Binder design against a bacterial NYN domain-containing protein

The target was a bacterial NYN domain-containing protein, with the sequence: MEKVAVFIDGANMFHGLKTDFSRIDIDYEKLVNKLVSGRQLTRVYYYSALPNQQRDPERYSRQQKFLNALDRKPYFKVVLGRLEPRPGGLYVEKGVDIALAIDMVDLAYNDIYDTAILISGDGDFSKAVEVIQRRGKHVENVGTPSSLSNNLRSTCDIVTVLDSSYLSTCWRAQNGTHSLAALSPE

The starting binder was a 63-residue minibinder: NLKEEIKKEVEEFYNWNPEYSRYLKKLYKFYLRIAKNGNDEPFKDFLILFKLIKKLVKRNEKR

In silico complex, binder last:
Amino acid sequence: MEKVAVFIDGANMFHGLKTDFSRIDIDYEKLVNKLVSGRQLTRVYYYSALPNQQRDPERYSRQQKFLNALDRKPYFKVVLGRLEPRPGGLYVEKGVDIALAIDMVDLAYNDIYDTAILISGDGDFSKAVEVIQRRGKHVENVGTPSSLSNNLRSTCDIVTVLDSSYLSTCWRAQNGTHSLAALSPE
Amino acid sequence: NLKEEIKKEVEEFYNWNPEYSRYLKKLYKFYLRIAKNGNDEPFKDFLILFKLIKKLVKRNEKR
């Protein structure tokens, strides 16, 4: 049976959802189940970082709760990047994209998956995708309309666009729930 | 040879970017795994990945 691994660029997905749908309360179990579509799920890797606790303790708490809940789900693994301080009390997420790129290639070489589902629009991953494809693996690119890049769309074997119709069954909230009431992190 | 070129590149990367040590460790383990059976064919793909990693490190430093 075809083995599928899912690699989720948390920040890229968060910004795409916010930009294209003004809501971020995606249910990643529902989304992954729909994308994998009866194939064998090996693992879902979710790449993210925690915000600065001192600067934004409520956002830190929401993000930590979200990531902990996600990490407890069957076959889900949260991979945390490093936050580094910037002038003006800001922080930037470091190393998450590096971890994602390394993991995709490493796991391909170990034959952990036959198909990688990459949920990111970051075109810089195109070279990693090419390396994976030379190992005989398939790569499916997934993203919201505004998040997808021309480089990934042209490099990957299949592209799935997360439009309103596709996502209609993948939200956590029910009737009339406002997206700002969602406590999803990012 | 290609194997020794890769070892040198990993060591230089470590010295250049010690704050990314967790990811350097993953990259080094990846190198060791592909060299385990004396097979040199994957090393070209590794160098492509390594060039990508250098680009991403530089991009992260600009943020």

All structures and outcomes here were computational predictions, unconfirmed by experiment.

The first design made the replacement N60T in the binder's third helix, where N60 had hydrogen-bonded to target D97 and the backbone of target G95. The predicted consequence for complex formation was a loss. Threonine met target K94 instead, and its shorter side chain probably could not bridge the original partners. The starting binder remained the incumbent, the best design so far.

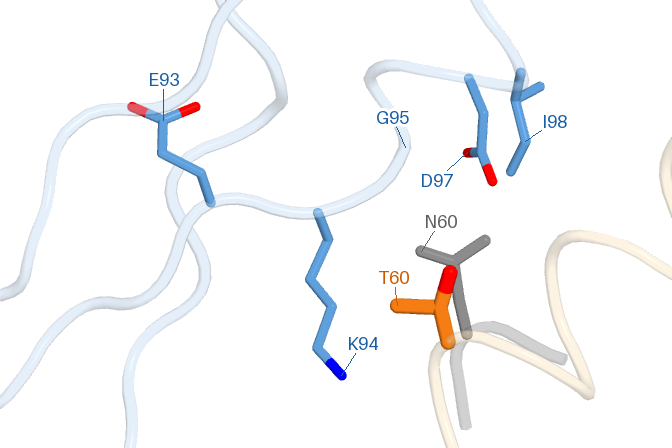
N60T near target K94, G95 and D97, with the old side chain in gray, the new one in orange and target residues in blue. These views use one predicted model apiece and draw its polar contacts as dashes; the text counts only contacts that most of the models share.

The next design combined I53V and L56F in the same helix. I53 had rested against target I98 and I102, and L56 against target D97 and I98. The modelled effect on binding was favorable, and this became the incumbent. Valine kept the same partners, while phenylalanine also reached target D124 and F125. The ring may have filled that space better, although neither replacement was tested alone.

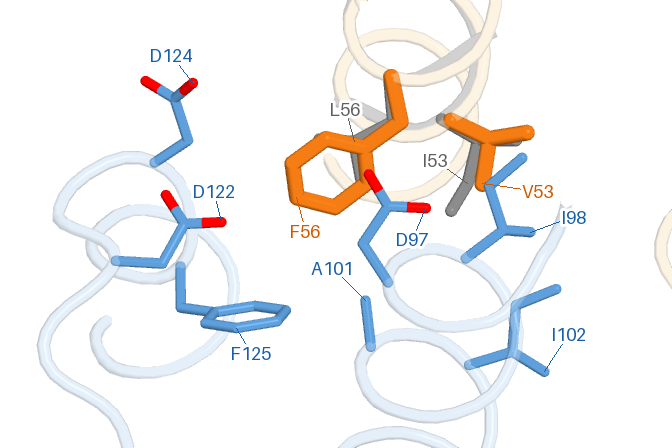
I53V and L56F among target D97, I98, I102, D124 and F125.

R63A shortened the binder's last residue, which in the incumbent only grazed target V92. In silico, affinity was about unchanged, and the incumbent stayed. Alanine made no lasting contact, suggesting that the arginine had contributed little.

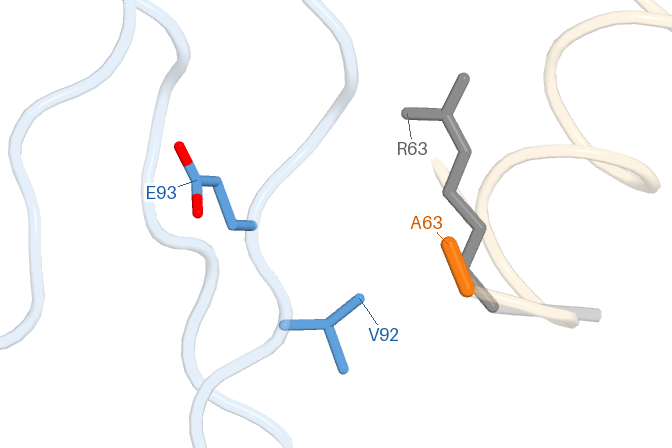
R63A beside target V92 and E93.

Y20W altered the loop before the binder's second helix. Y20 had lain against target G95 and I98 and hydrogen-bonded to the G95 backbone. Predicted recognition of the target roughly equalled that of the incumbent, which was retained. Tryptophan lost the hydrogen bond but covered G95, I98 and A99, so broader contact may have compensated.

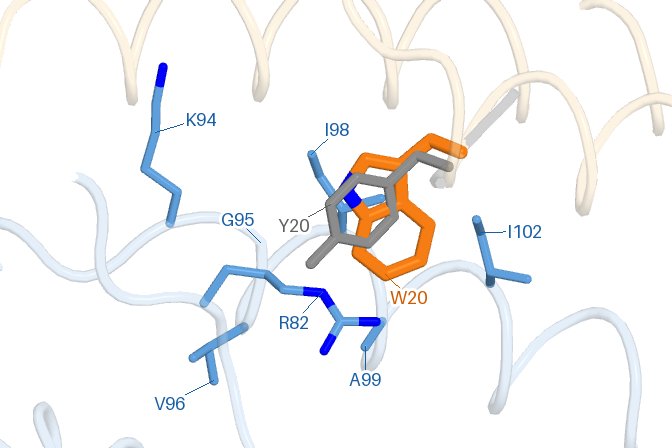
Y20W near target G95, I98 and A99.

Y20F removed just the hydroxyl from that same tyrosine. For complex formation, the computed result was a loss, and the replacement was discarded. Phenylalanine held no stable contact with the target. Since tryptophan had been tolerated, staying in place seemed to require either a polar group on the ring or a larger ring system.

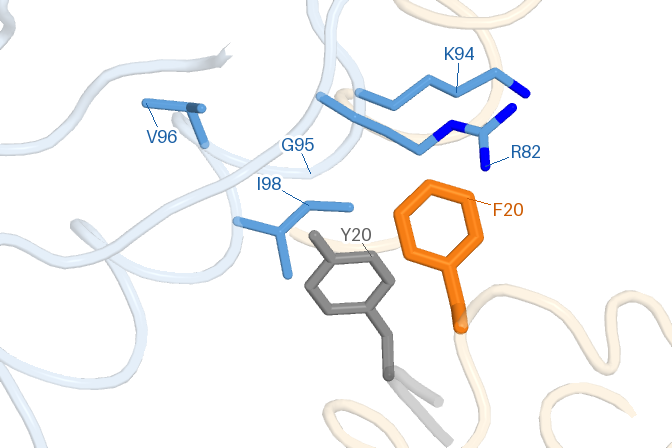
Y20F near target K94, G95 and I98.

R33F changed a residue of the binder's second helix that had no persistent target contact in the incumbent. Its effect on binding was predicted to be favorable, and it was carried forward. Phenylalanine only brushed target N110, too little to explain the gain. Elsewhere, binder R22 and Y23 regained hydrogen bonds to the backbone of target L80, so the benefit may have been indirect.

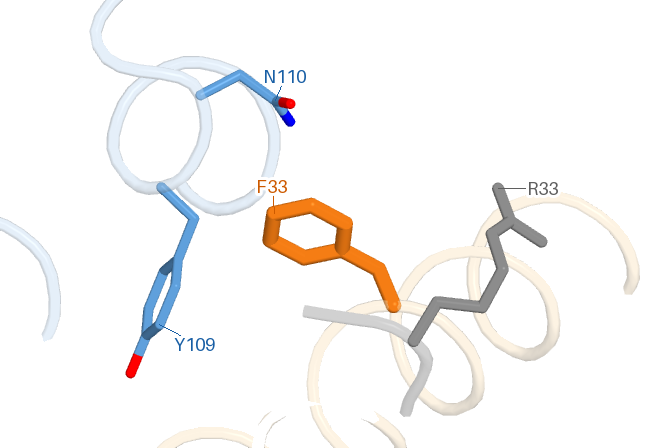
R33F near target Y109 and N110, with the old binder laid onto the new pose.

I48A and V53F were then made together in the third helix. I48 had touched target V131, and V53 target I98 and I102. The pair was expected to lower affinity greatly, and was dropped. Alanine met target K127 instead of V131, phenylalanine kept only I98, and binder E19 and E61 came near the like-charged target E84. Lost hydrophobic contact at 48, crowding at 53, or both could have disturbed the fit.

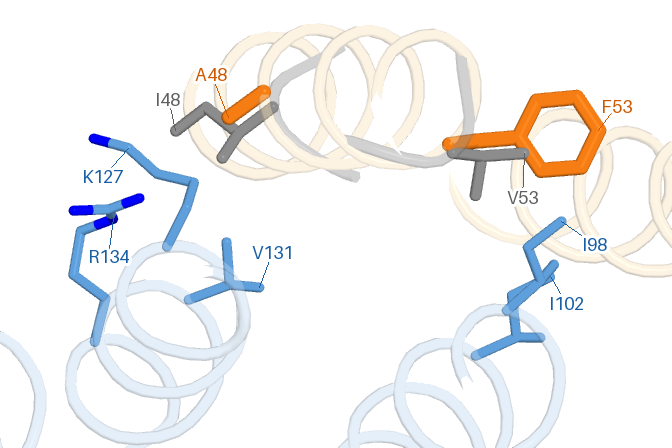
I48A and V53F among target I98, I102, K127 and V131.

Another design paired E19A, in the binder's loop, with D45V, in its third helix. E19 had made marginal contact with target E84. D45 had touched target Y109 and V131, with a hydrogen bond to Y109 and a salt bridge to target R134. Modelled recognition was poorer than in the incumbent, which stood. Alanine skimmed target R82, while valine stayed against Y109 and V131 but could form neither polar bond. That loss was a plausible cause, though it was not separated from E19A.

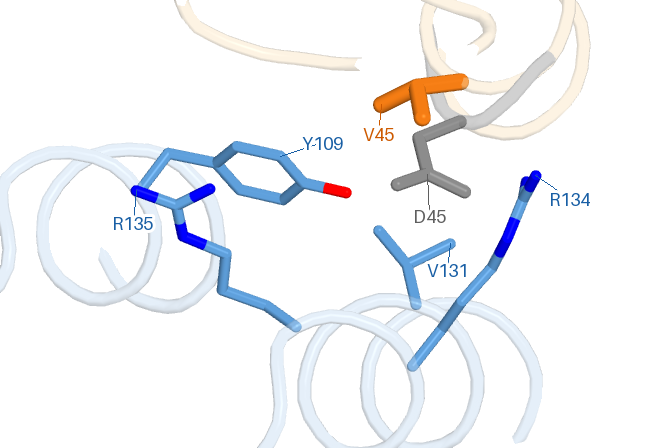
D45V near target Y109, V131 and R134.

P42Y and K62A altered opposite ends of the third helix. P42 had leaned on target Y109, whereas K62 had no regular partner. The predicted consequence for complex formation was a gain, giving a new incumbent. Tyrosine kept Y109 and also lay against target R135, hydrogen-bonding to it, while alanine remained out of contact. The added aromatic surface was the likelier cause, but a contribution from K62A could not be excluded.

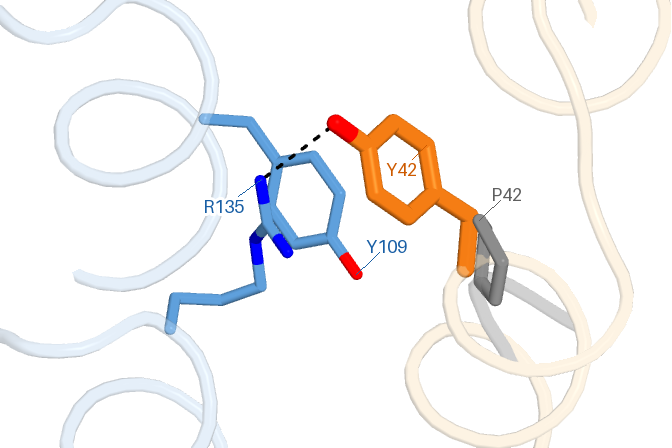
P42Y beside target Y109 and R135.

N60D put a negative charge on the residue that touched target K94 and hydrogen-bonded to target D97 and the G95 backbone. The computed effect on binding was detrimental, so asparagine stayed. Aspartate kept contact with K94 and G95 but lost D97, probably because it lacked the amide's hydrogen-bond donor and repelled the target's carboxylate. Like threonine earlier, it gave up the D97 bond.

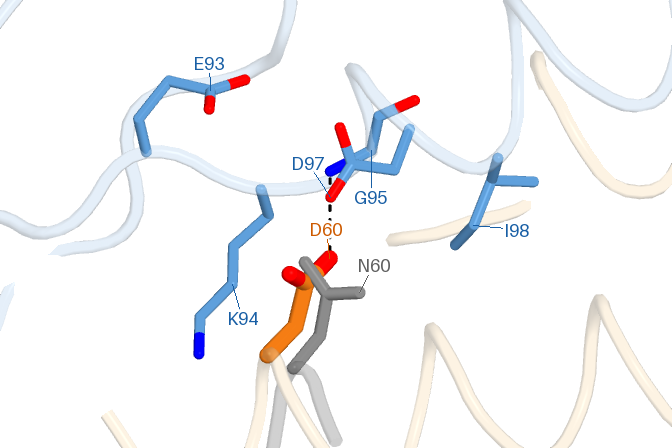
N60D near target K94, G95 and D97.

Y23E changed the second helix, where Y23 had hydrogen-bonded to the backbone of target L80 and covered target G95, I98 and A99. In silico, the replacement raised affinity, and it joined the incumbent. Glutamate still touched G95, I98 and A99, and exchanged the hydrogen bond for a salt bridge with target R82. Binder K26 also settled against target A99 and I102. The charge pairing apparently outweighed a new close approach between binder R22 and the like-charged R82.

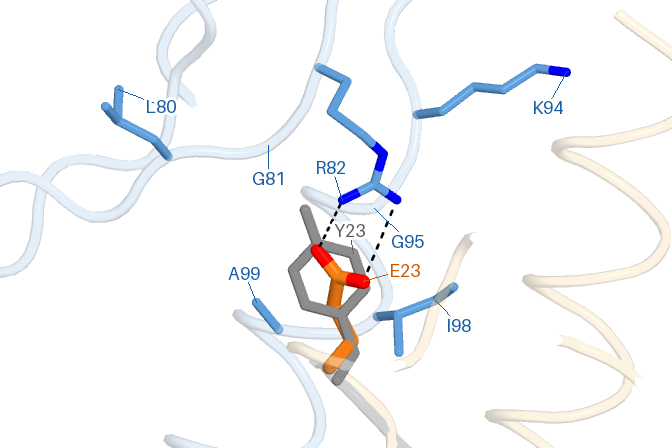
Y23E near target L80, R82, G95, I98 and A99.

R63K returned to the binder's last residue, which by then touched target V92 and formed backbone-mediated hydrogen bonds with target R86 and E93. Predicted recognition was about equal to that of the incumbent, and arginine was kept. Lysine preserved all these contacts. Together with the earlier alanine result, this suggested that the side chain mattered little.

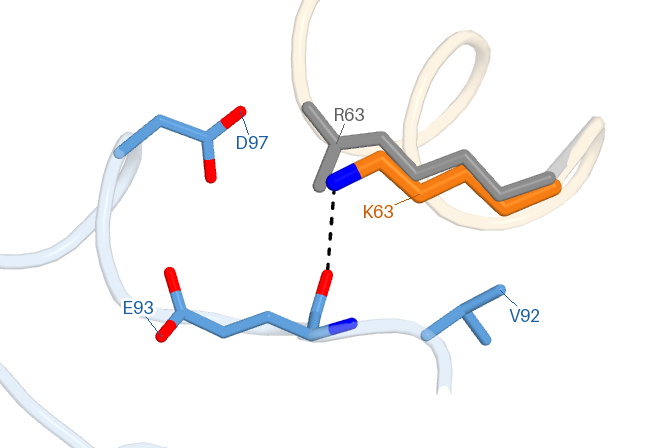
R63K beside target V92 and E93.

Y42F removed the hydroxyl from the binder tyrosine that lay against target Y109 and R135 and hydrogen-bonded to R135. The model showed essentially no difference in complex formation, leaving the incumbent in place. Phenylalanine lost the bond but still touched both residues, so the ring appeared to matter more than the hydroxyl.

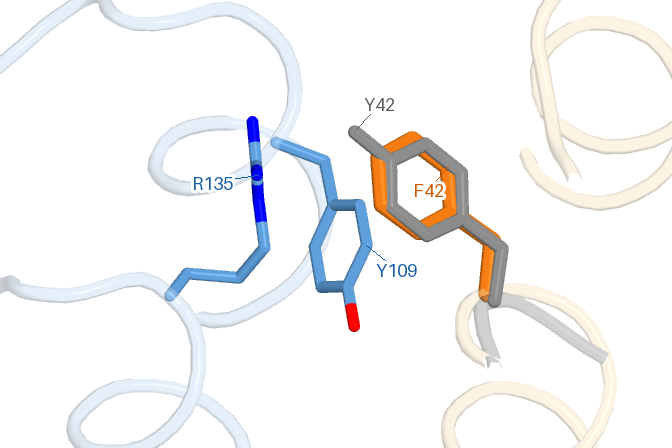
Y42F beside target Y109 and R135.

E19L and Y20I placed aliphatic side chains in the binder's loop. The backbone of E19 had hydrogen-bonded to target R82, and Y20 had rested on target G95 and I98. The predicted effect on binding was detrimental, and neither was adopted. Both new residues lost steady contact, and binder K26 left target A99 and I102. The loop had probably loosened, though either replacement could have been responsible.

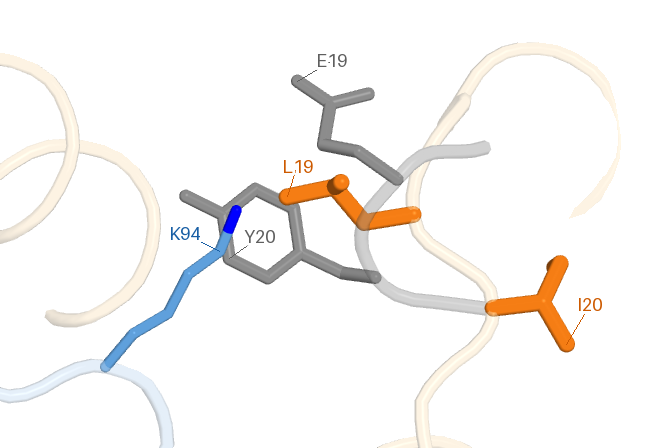
E19L and Y20I with target K94, the old binder laid onto the new pose.

E23H replaced the binder glutamate that paired with target R82 and touched target G95, I98 and A99. It was expected to lower affinity, so glutamate was retained. Histidine kept G95 and A99 but lost I98 and the salt bridge. Since both histidine and tyrosine fared worse than glutamate, a negative charge facing R82 was the likely advantage.

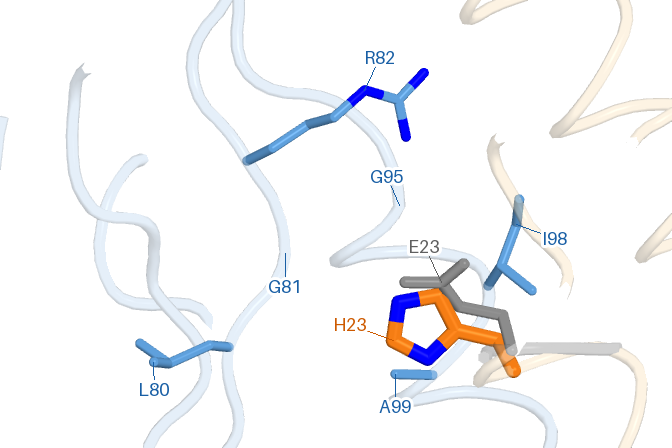
E23H near target R82, G95, I98 and A99.

Y20D put a small acidic residue in place of the binder ring resting on target G95 and I98. Modelled recognition was far poorer than in the incumbent, and the design was set aside. Aspartate made no stable contact, and binder E19 lost its backbone bond to target R82. A short, charged side chain presumably could neither cover this nonpolar patch nor hold the loop against it.

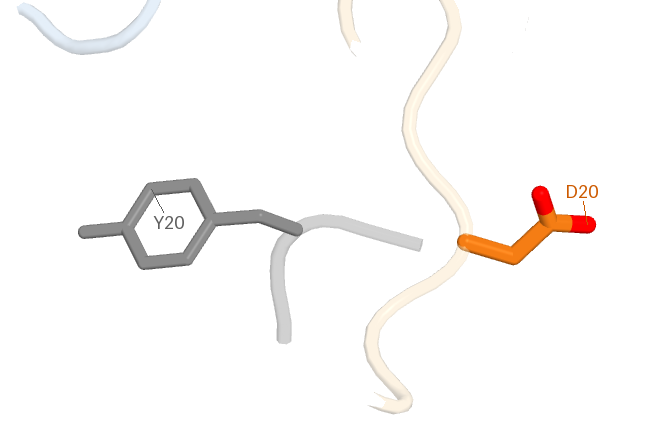
Y20D, with the old binder laid onto the new pose and no target residue close enough to draw.

The best design overall carried Y23E, R33F, P42Y, I53V, L56F and K62A. It was predicted to bind far better than the starting binder, with a confidently modelled interface.

Its sequence was: NLKEEIKKEVEEFYNWNPEYSRELKKLYKFYLFIAKNGNDEYFKDFLILFKLVKKFVKRNEAR

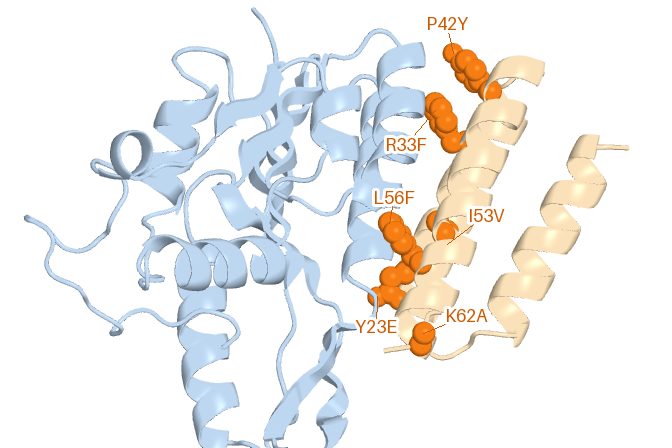
The final complex, with the target in pale blue, the binder in pale orange and the side chains that differed from the start as orange spheres.

The predictions favored a hydrophobic center against the target helix running from D97 to N110, extending to F125 and V131. Binder L27, F30, I48, L49, V53 and F56 supplied it, with aromatic residues at 33 and 42 near target Y109. Either tyrosine or phenylalanine served at 42, whereas position 20 did best with tyrosine or tryptophan over target G95 and I98.

Around that center, the models favored complementary polar groups: glutamate at binder 23 for target R82, asparagine at 60 for target G95 and D97, and probably aspartate at 45 for target Y109 and R134. Binder K26, K55 and R59 paired with target acids, though they were never varied, and position 63 was tolerant. The predictions argued against aspartate or phenylalanine at 20, histidine at 23, and threonine or aspartate at 60. They also disfavored shrinking 48 while enlarging 53, making 19 and 20 both aliphatic, and removing the acids at 19 and 45 together.